The target was a PRTase-CE domain-containing protein from Alphaproteobacteria.

Target sequence: MTIPHVFPDEANVLEACGRLVDFGAWEQTKIDPEGWLANFSEAERGYALILLSRFTFLADHLVDQLFRSAFQNLSNFLADDLETFADASARWREFCGRALITIVQGEDPNPSDSGWLFARKARQAIGIDQNQLFEPREVIERLANGFSGPVVFVDDFVGSGEQFLKTWRRSYSHASGSTSFERLETTPHAAATRATFYYCNAMTTEYGRRRISRHVPQLRISAGNVIPERYSLADPHSLLWPDSIRAEGIAFVERVGRRLGYDQDNGGELDWRGFHKLGLALAFQHSVPDANLPLFFTDNSGWTPLVRRL

Starting minibinder: MKKEELTNKAFERYLEKYGQDPFFILFPFIEAFADVEEEFPGLNPDDEEEVQRFLDRFDERAEEVVEEYR

Computed backbone of the complex, before any changes:
Amino acid sequence: MTIPHVFPDEANVLEACGRLVDFGAWEQTKIDPEGWLANFSEAERGYALILLSRFTFLADHLVDQLFRSAFQNLSNFLADDLETFADASARWREFCGRALITIVQGEDPNPSDSGWLFARKARQAIGIDQNQLFEPREVIERLANGFSGPVVFVDDFVGSGEQFLKTWRRSYSHASGSTSFERLETTPHAAATRATFYYCNAMTTEYGRRRISRHVPQLRISAGNVIPERYSLADPHSLLWPDSIRAEGIAFVERVGRRLGYDQDNGGELDWRGFHKLGLALAFQHSVPDANLPLFFTDNSGWTPLVRRL
Amino acid sequence: MKKEELTNKAFERYLEKYGQDPFFILFPFIEAFADVEEEFPGLNPDDEEEVQRFLDRFDERAEEVVEEYR
Repeated sequence: MTIPHVFPDEANVLEACGRLVDFGAWEQTKIDPEGWLANFSEAERGYALILLSRFTFLADHLVDQLFRSAFQNLSNFLADDLETFADASARWREFCGRALITIVQGEDPNPSDSGWLFARKARQAIGIDQNQLFEPREVIERLANGFSGPVVFVDDFVGSGEQFLKTWRRSYSHASGSTSFERLETTPHAAATRATFYYCNAMTTEYGRRRISRHVPQLRISAGNVIPERYSLADPHSLLWPDSIRAEGIAFVERVGRRLGYDQDNGGELDWRGFHKLGLALAFQHSVPDANLPLFFTDNSGWTPLVRRL
Repeated sequence: MKKEELTNKAFERYLEKYGQDPFFILFPFIEAFADVEEEFPGLNPDDEEEVQRFLDRFDERAEEVVEEYR
């Protein structure tokens, strides 16, 4: 039995990166493997190559495919075992025609450019009419006036789930007062409502999905891909490091991150593991999540980032 | 069919099979795709039968490469 060589060949890794660009899976202006690898010493290079070979970058068309898959899979929540195919198709068509599509706002009263930009792209990918796209406040008003159909929150990426939970709890003003999605669902009057709630994402972490489900168990979540918790490059049981070097790889990531100024251990902005210690290796053509290891996106201390956030 | 559409089809198949697999990573996708592309030089993206043979071979190769990453 032969033990596999643990460090990838640099020429092979760079060739794969180039092919991803040539195929259009990677956007060349957004990702810089050679510049990023040049940051590392010769002793560090093998670990950096492992990181790069595990890094996921998704061009816009691939994100659209992930989201379309996630949206189509919402039909699984509508299934009736005794129903004919024709009835199922009609039910899905009714769902799509009635749905109110909305975004996640979190604590920020103004939607970010990326949130609305993605929502408009997402509705085009699934063929939903522009007049079905609403701000959360508008959805609240319709719910308060008796809307009983599907409400679908859309998002590109769910990290910790915090932004959704903040949206769910946020008070929005409407005609004669204010309320929240949470209050509408938990009051005795709102318990009679027949509105159903969905969260449809291109990608989500298993951590974020479980956290949301714990707080909002009635929410039906669909994602094109669910990132396992052990996919973290900072997890002691990481699935992304070869077993034989996992501990050394995590130590390498920590040393580099702290060297770059990410020396806190609180899951915040300056944690070497990224927001909520999620330790991801993931970017989209349109955005770079904060949940990544900072060594992928920082420009501190003369570092050349792998992916540029702006 | 454009190059992006063939990539999207292969990627969709890879995500469907491996998207929630604990060994899901994207480099095996590109390694398998590149290997199969070498097997189909001059692929005609308008030839639906050739495209299907490509995708079937991609599925096989992706399984092999994913196992190599384990």

Every structure and every effect on binding described here was computed, and none was measured.

## Mutant 1

We began with p.Ile25Gly, at a binder loop residue that rested against target Arg54. The swap was predicted to be tolerated, and the starting design remained our reference. Glycine only grazed target Thr56, while binder Phe27 picked up target Cys17. The isoleucine side chain apparently contributed little.

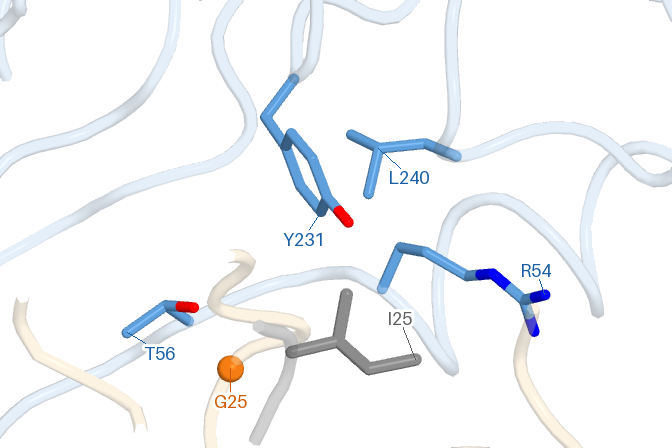
The p.Ile25Gly site, with the old residue gray, the new one orange, and target Arg54, Thr56, Tyr231 and Leu240 blue. Only one of the repeated predictions is pictured each time, with dashes for its possible hydrogen bonds; only those that persist from model to model count as bonds in the text.

## Mutant 2

In the first helix, p.Glu12Lys replaced a glutamate hydrogen-bonded to target Gln65. The modelled interaction held steady, and the reference stayed. Lysine hardly reached Gln65, suggesting that this bond was dispensable.

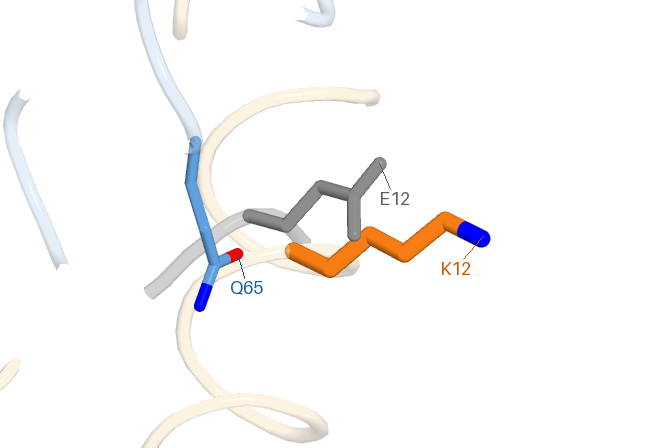
The p.Glu12Lys swap beside target Gln65.

## Mutant 3

Next came p.Phe11Trp/p.Phe24Met/p.Leu26His. Binder Phe11, in the first helix, had touched target Leu62 and Leu66. Phe24, in the loop, had met target Asn225 and Tyr231, and Leu26, in the second helix, target Thr56 and Leu58.

The combination was predicted to be tolerated, but was not carried forward. The binder shifted, bringing Trp11 onto target Phe23 and leaving Met24 without a steady partner. His26 settled against target Leu20, Trp26 and Thr56, hydrogen-bonding to that tryptophan and the Phe57 backbone. Gains and losses may have cancelled.

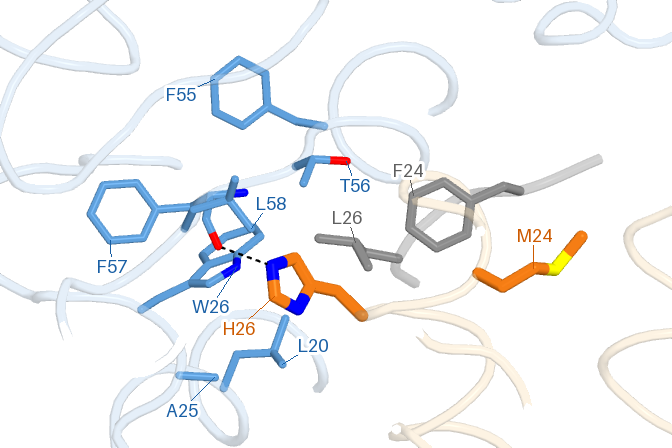
The p.Leu26His/p.Phe24Met swaps with target Leu20, Trp26, Thr56 and Phe57.

## Mutant 4

With p.Glu12Leu, we returned to the glutamate bonded to target Gln65. Predicted binding was essentially unchanged, so the reference stood. Leucine lay against Gln65 without the hydrogen bond, another sign that this position was permissive.

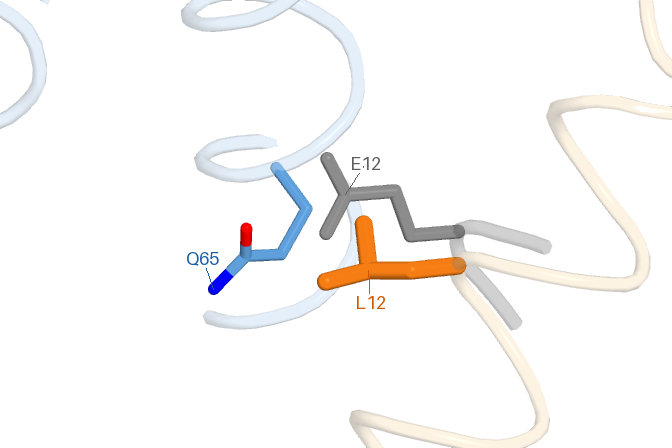
The p.Glu12Leu swap next to target Gln65.

## Mutant 5

The swap p.Glu4Asp shortened a first-helix side chain that leaned on target His61. It was predicted to be damaging and was dropped. The binder could no longer be placed reliably. Since aspartate kept the charge, its shorter reach or poorer fit to a helix may have been responsible.

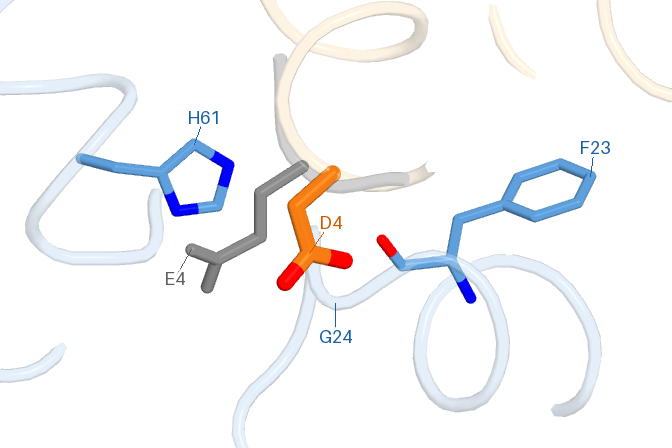
The p.Glu4Asp mutant laid onto the reference pose, with target Phe23, Gly24 and His61.

## Mutant 6

In p.Leu26Ser, a small polar residue replaced the second-helix leucine that touched target Thr56 and Leu58. The modelled interaction got weaker, and the reference was retained. No dependable arrangement emerged. Serine was plausibly too small for a site that leucine filled, as histidine had within mutant 3.

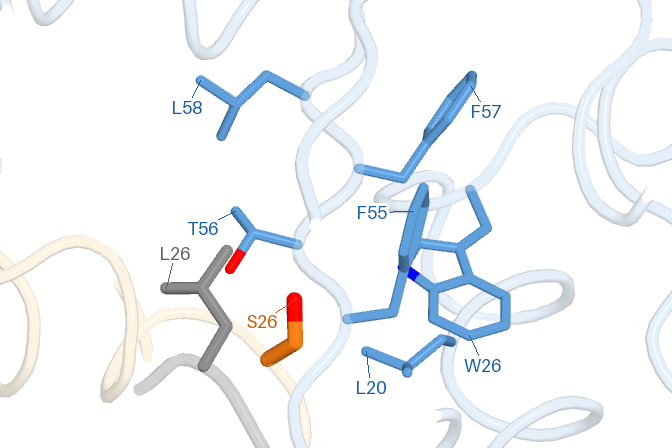
The p.Leu26Ser site with target Leu20, Trp26, Thr56 and Leu58.

## Mutant 7

Then came p.Asn8Glu/p.Ile25Gly/p.Ile30His. Binder Asn8, in the first helix, had only brushed target His61, Leu62 and Gln65. The loop's Ile25 had touched target Arg54, and the second helix's Ile30 had covered target Arg19, Leu20 and Phe23.

The modelled interaction got much stronger, and this mutant became the reference. In a shifted pose, Glu8 hydrogen-bonded to target His61 and, through its backbone, to Gln65, while Gly25 made only glancing contact. His30 nestled against target Leu20, Trp26 and Thr56, bonding to Trp26 and the Phe57 backbone just as binder His26 had in mutant 3. Binder Lys3 also gained a salt bridge to target Asp22, and binder Thr7 a hydrogen bond to the target's Phe23 backbone.

Histidine probably suited this partly greasy, partly polar site because its ring can both pack and hydrogen-bond. Still, no single swap could take the credit. Only the glycine had been tried alone, with no clear effect.

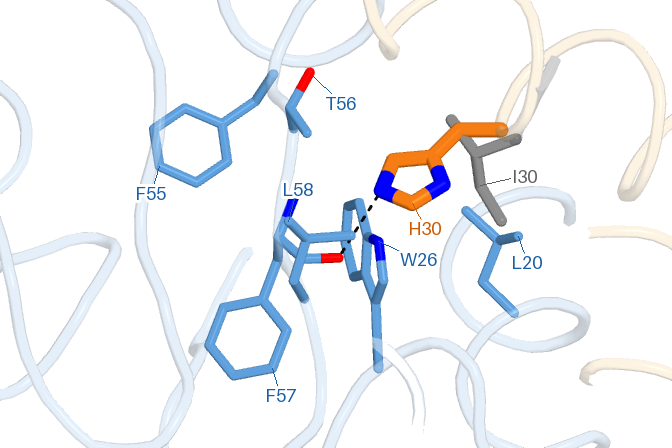
The p.Ile30His swap, with the old binder laid onto the new pose, near target Leu20, Trp26, Thr56 and Phe57.

## Mutant 8

On this new background came p.Thr7Ile/p.Glu8Leu/p.Gly25Gln. Binder Thr7 had bonded to the target's Phe23 backbone, and Glu8 to target His61 and Gln65, while Gly25 had skimmed target Asn225, Pro228 and Tyr231.

The set was predicted to be severely damaging and was discarded. With no trustworthy pose, the cause remained uncertain. The first helix may have needed its side-chain hydrogen bonds, or glutamine may have crowded the loop.

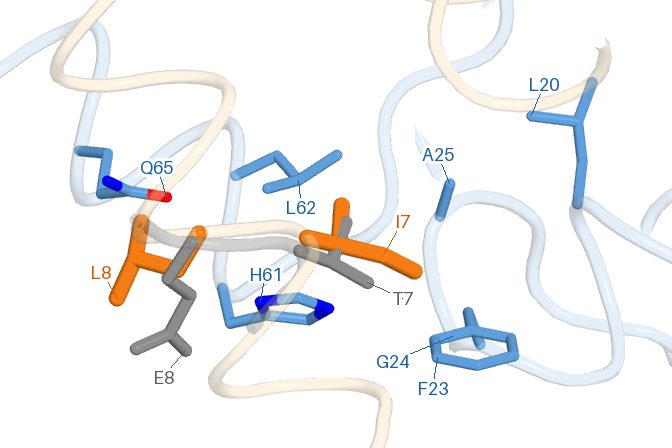
The p.Glu8Leu/p.Thr7Ile swaps laid onto the reference pose, with target Phe23, Ala25, His61 and Gln65.

## Mutant 9

In the second helix, p.Phe33Leu replaced a ring that sat against target Phe23. This was predicted to be advantageous and gave us a new reference. Leu33 contacted target Leu20, while binder Phe54 now reached target Phe23. The smaller side chain may have let this hydrophobic patch fit together more snugly.

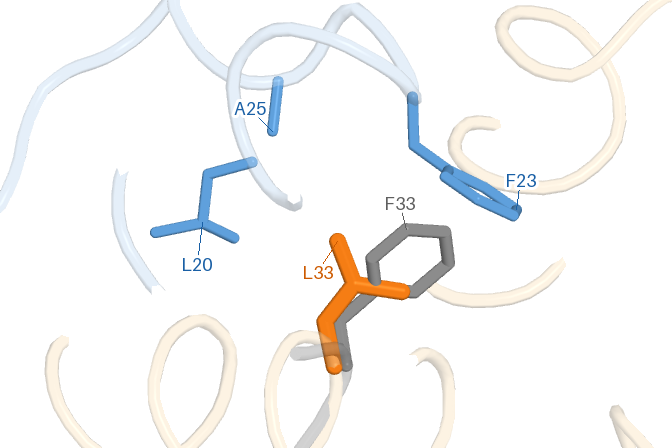
The p.Phe33Leu swap among target Leu20, Phe23 and Ala25.

## Mutant 10

The swap p.Phe11Asp changed the first-helix ring lying across target Leu62, Gln65 and Leu66. The modelled interaction got far weaker, so phenylalanine stayed. The binder's position became uncertain, probably because a short, charged group was a poor partner for the target's leucines and costly to bury.

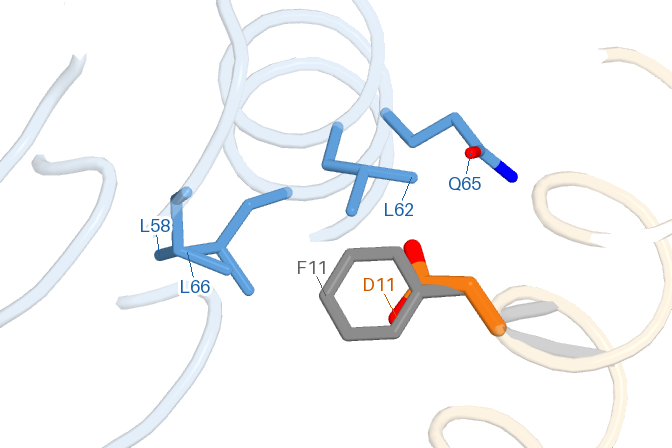
The p.Phe11Asp mutant laid onto the reference pose, with target Leu58, Leu62, Gln65 and Leu66.

## Mutant 11

The combination p.Phe11Val/p.Leu33Val/p.Glu37Gln altered that same ring along with two second-helix residues, Leu33 against target Leu20 and Glu37 against target Arg19 and Phe23.

It was predicted to be strongly damaging and was not kept. Val11 retained target Leu62 and Gln65 but lost Leu66. Val33 touched target Leu20 and Phe23, and Gln37 added a hydrogen bond to the target's Arg19 backbone. Elsewhere, binder Lys3 lost its salt bridge. Reduced coverage of the target's leucines was a plausible cause, though the swaps were not separated.

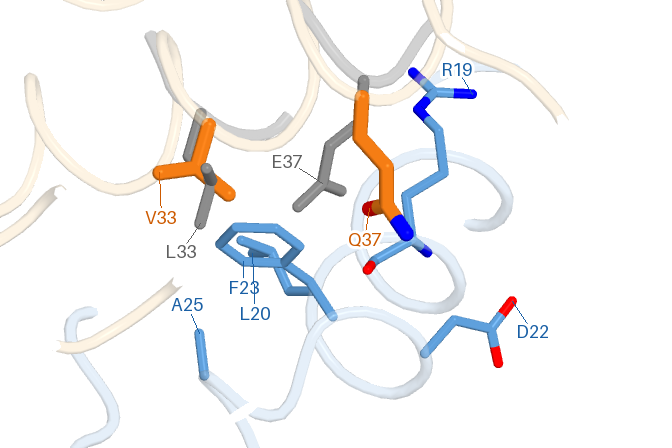
The p.Glu37Gln/p.Leu33Val swaps with target Arg19, Leu20, Asp22 and Phe23.

## Mutant 12

With p.His30Asn, we came to the histidine bonded to target Trp26 and the Phe57 backbone. The swap was predicted to be tolerated, and the reference kept histidine. Asn30 still touched target Leu20 and bonded to the Phe55 backbone instead. The site seemed to accept more than one way of pairing with its polar groups.

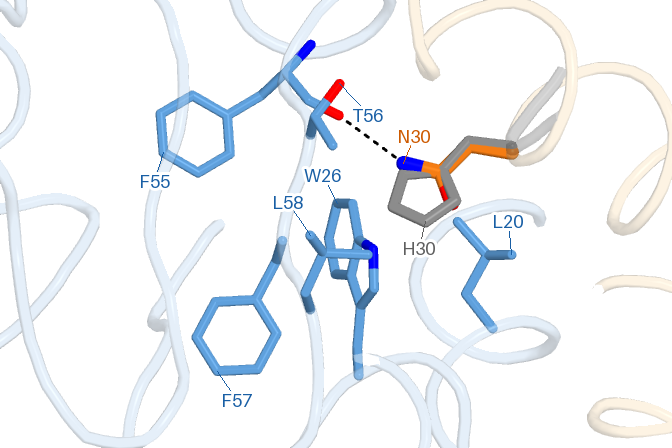
The p.His30Asn swap with target Leu20, Trp26, Phe55 and Phe57.

## Mutant 13

Next was p.Lys3Glu/p.Leu15Val/p.Phe27Tyr. In the binder's first helix, Lys3 had paired with target Asp22 and Leu15 had touched target Leu66. In the second, Phe27 had contacted target Arg54, Tyr231 and Leu240.

The modelled interaction weakened sharply, leaving the reference in place. Glu3 lost the salt bridge, while Val15 still reached Leu66. Tyr27 hydrogen-bonded to Arg54 but gave up the other partners. Repulsion from Asp22 and poorer ring packing could each have contributed.

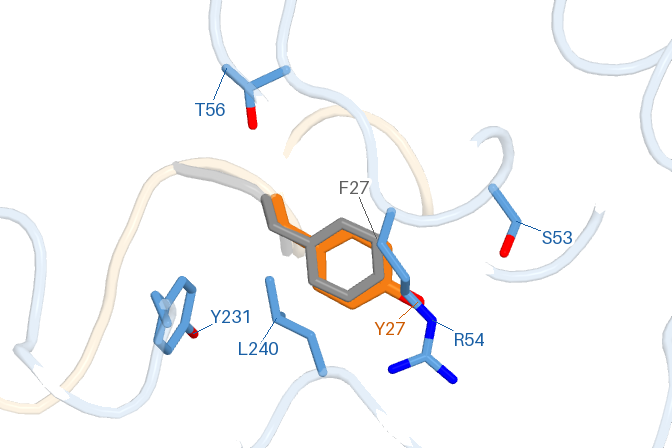
The p.Phe27Tyr swap with target Ser53, Arg54, Tyr231 and Leu240.

## Mutant 14

All of p.Glu4Trp/p.Leu15Ser/p.Tyr18Leu lay in the first helix, where Glu4 had met target His61, Leu15 had met target Leu66, and Tyr18 had scarcely reached target Asn225.

Predicted to be very damaging, this mutant was set aside. Trp4 kept its histidine contact and Leu18 settled on Asn225, but Ser15 nearly lost Leu66. Binder Gly19 and Gln20 also lost their hydrogen bonds to the target's Ala223–Asn225 stretch. Loosening of the helix end and adjoining loop may have explained the result.

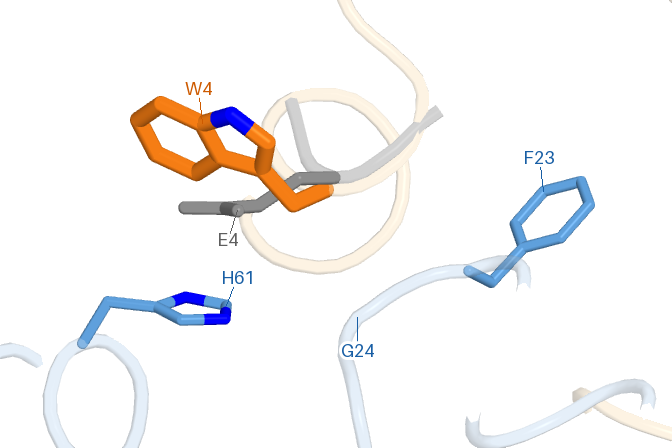
The p.Glu4Trp swap near target Phe23, Gly24 and His61.

## Mutant 15

The swap p.Glu37Leu replaced the second-helix glutamate lying along target Arg19 and Phe23. The modelled interaction got stronger, and the mutant became the reference. Leucine kept the same partners, and binder Phe54 lost its contact with Phe23, so contacts alone did not explain the gain. A nonpolar side chain perhaps better matched the aromatic ring and arginine's hydrocarbon stem.

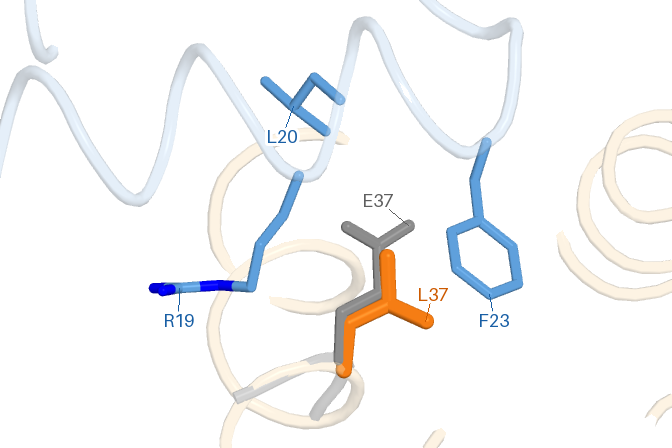
The p.Glu37Leu swap beside target Arg19, Leu20 and Phe23.

## What the predictions favored

Mutant 15 was the best design overall. It carried p.Asn8Glu/p.Ile25Gly/p.Ile30His/p.Phe33Leu/p.Glu37Leu, with a confidently modelled interface and much stronger predicted binding than the start.

Its sequence: MKKEELTEKAFERYLEKYGQDPFFGLFPFHEALADVLEEFPGLNPDDEEEVQRFLDRFDERAEEVVEEYR

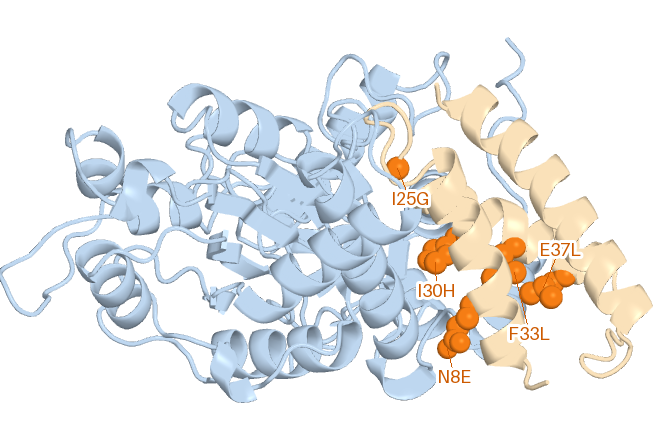
The whole final complex, with the target pale blue, the binder pale orange, and side chains that differ from the start as orange spheres.

Along the binder's first helix, the predictions favored large hydrophobic residues, Phe11 and Leu15, over the target's Leu62 and Leu66 patch. They also favored Glu4 and Glu8 by target His61, Lys3 opposite target Asp22, and Thr7 bonded to the target backbone. In the loop, binder Gly19 and Gln20 held the target's Ala223–Asn225 stretch. Apart from positions 4 and 11, this evidence came from combined swaps.

On the second helix, they favored Leu26 against target Leu58, Phe27 against target Arg54, and a hydrogen-bonding histidine or asparagine at position 30. Leucines at 33 and 37 suited the surface formed by target Arg19, Leu20 and Phe23.

Binder position 12 appeared forgiving. What the predictions argued against was aspartate at 4 or 11, serine at 26, and combinations that trimmed the hydrophobic anchors or removed the first helix's polar links at 3, 7 and 8.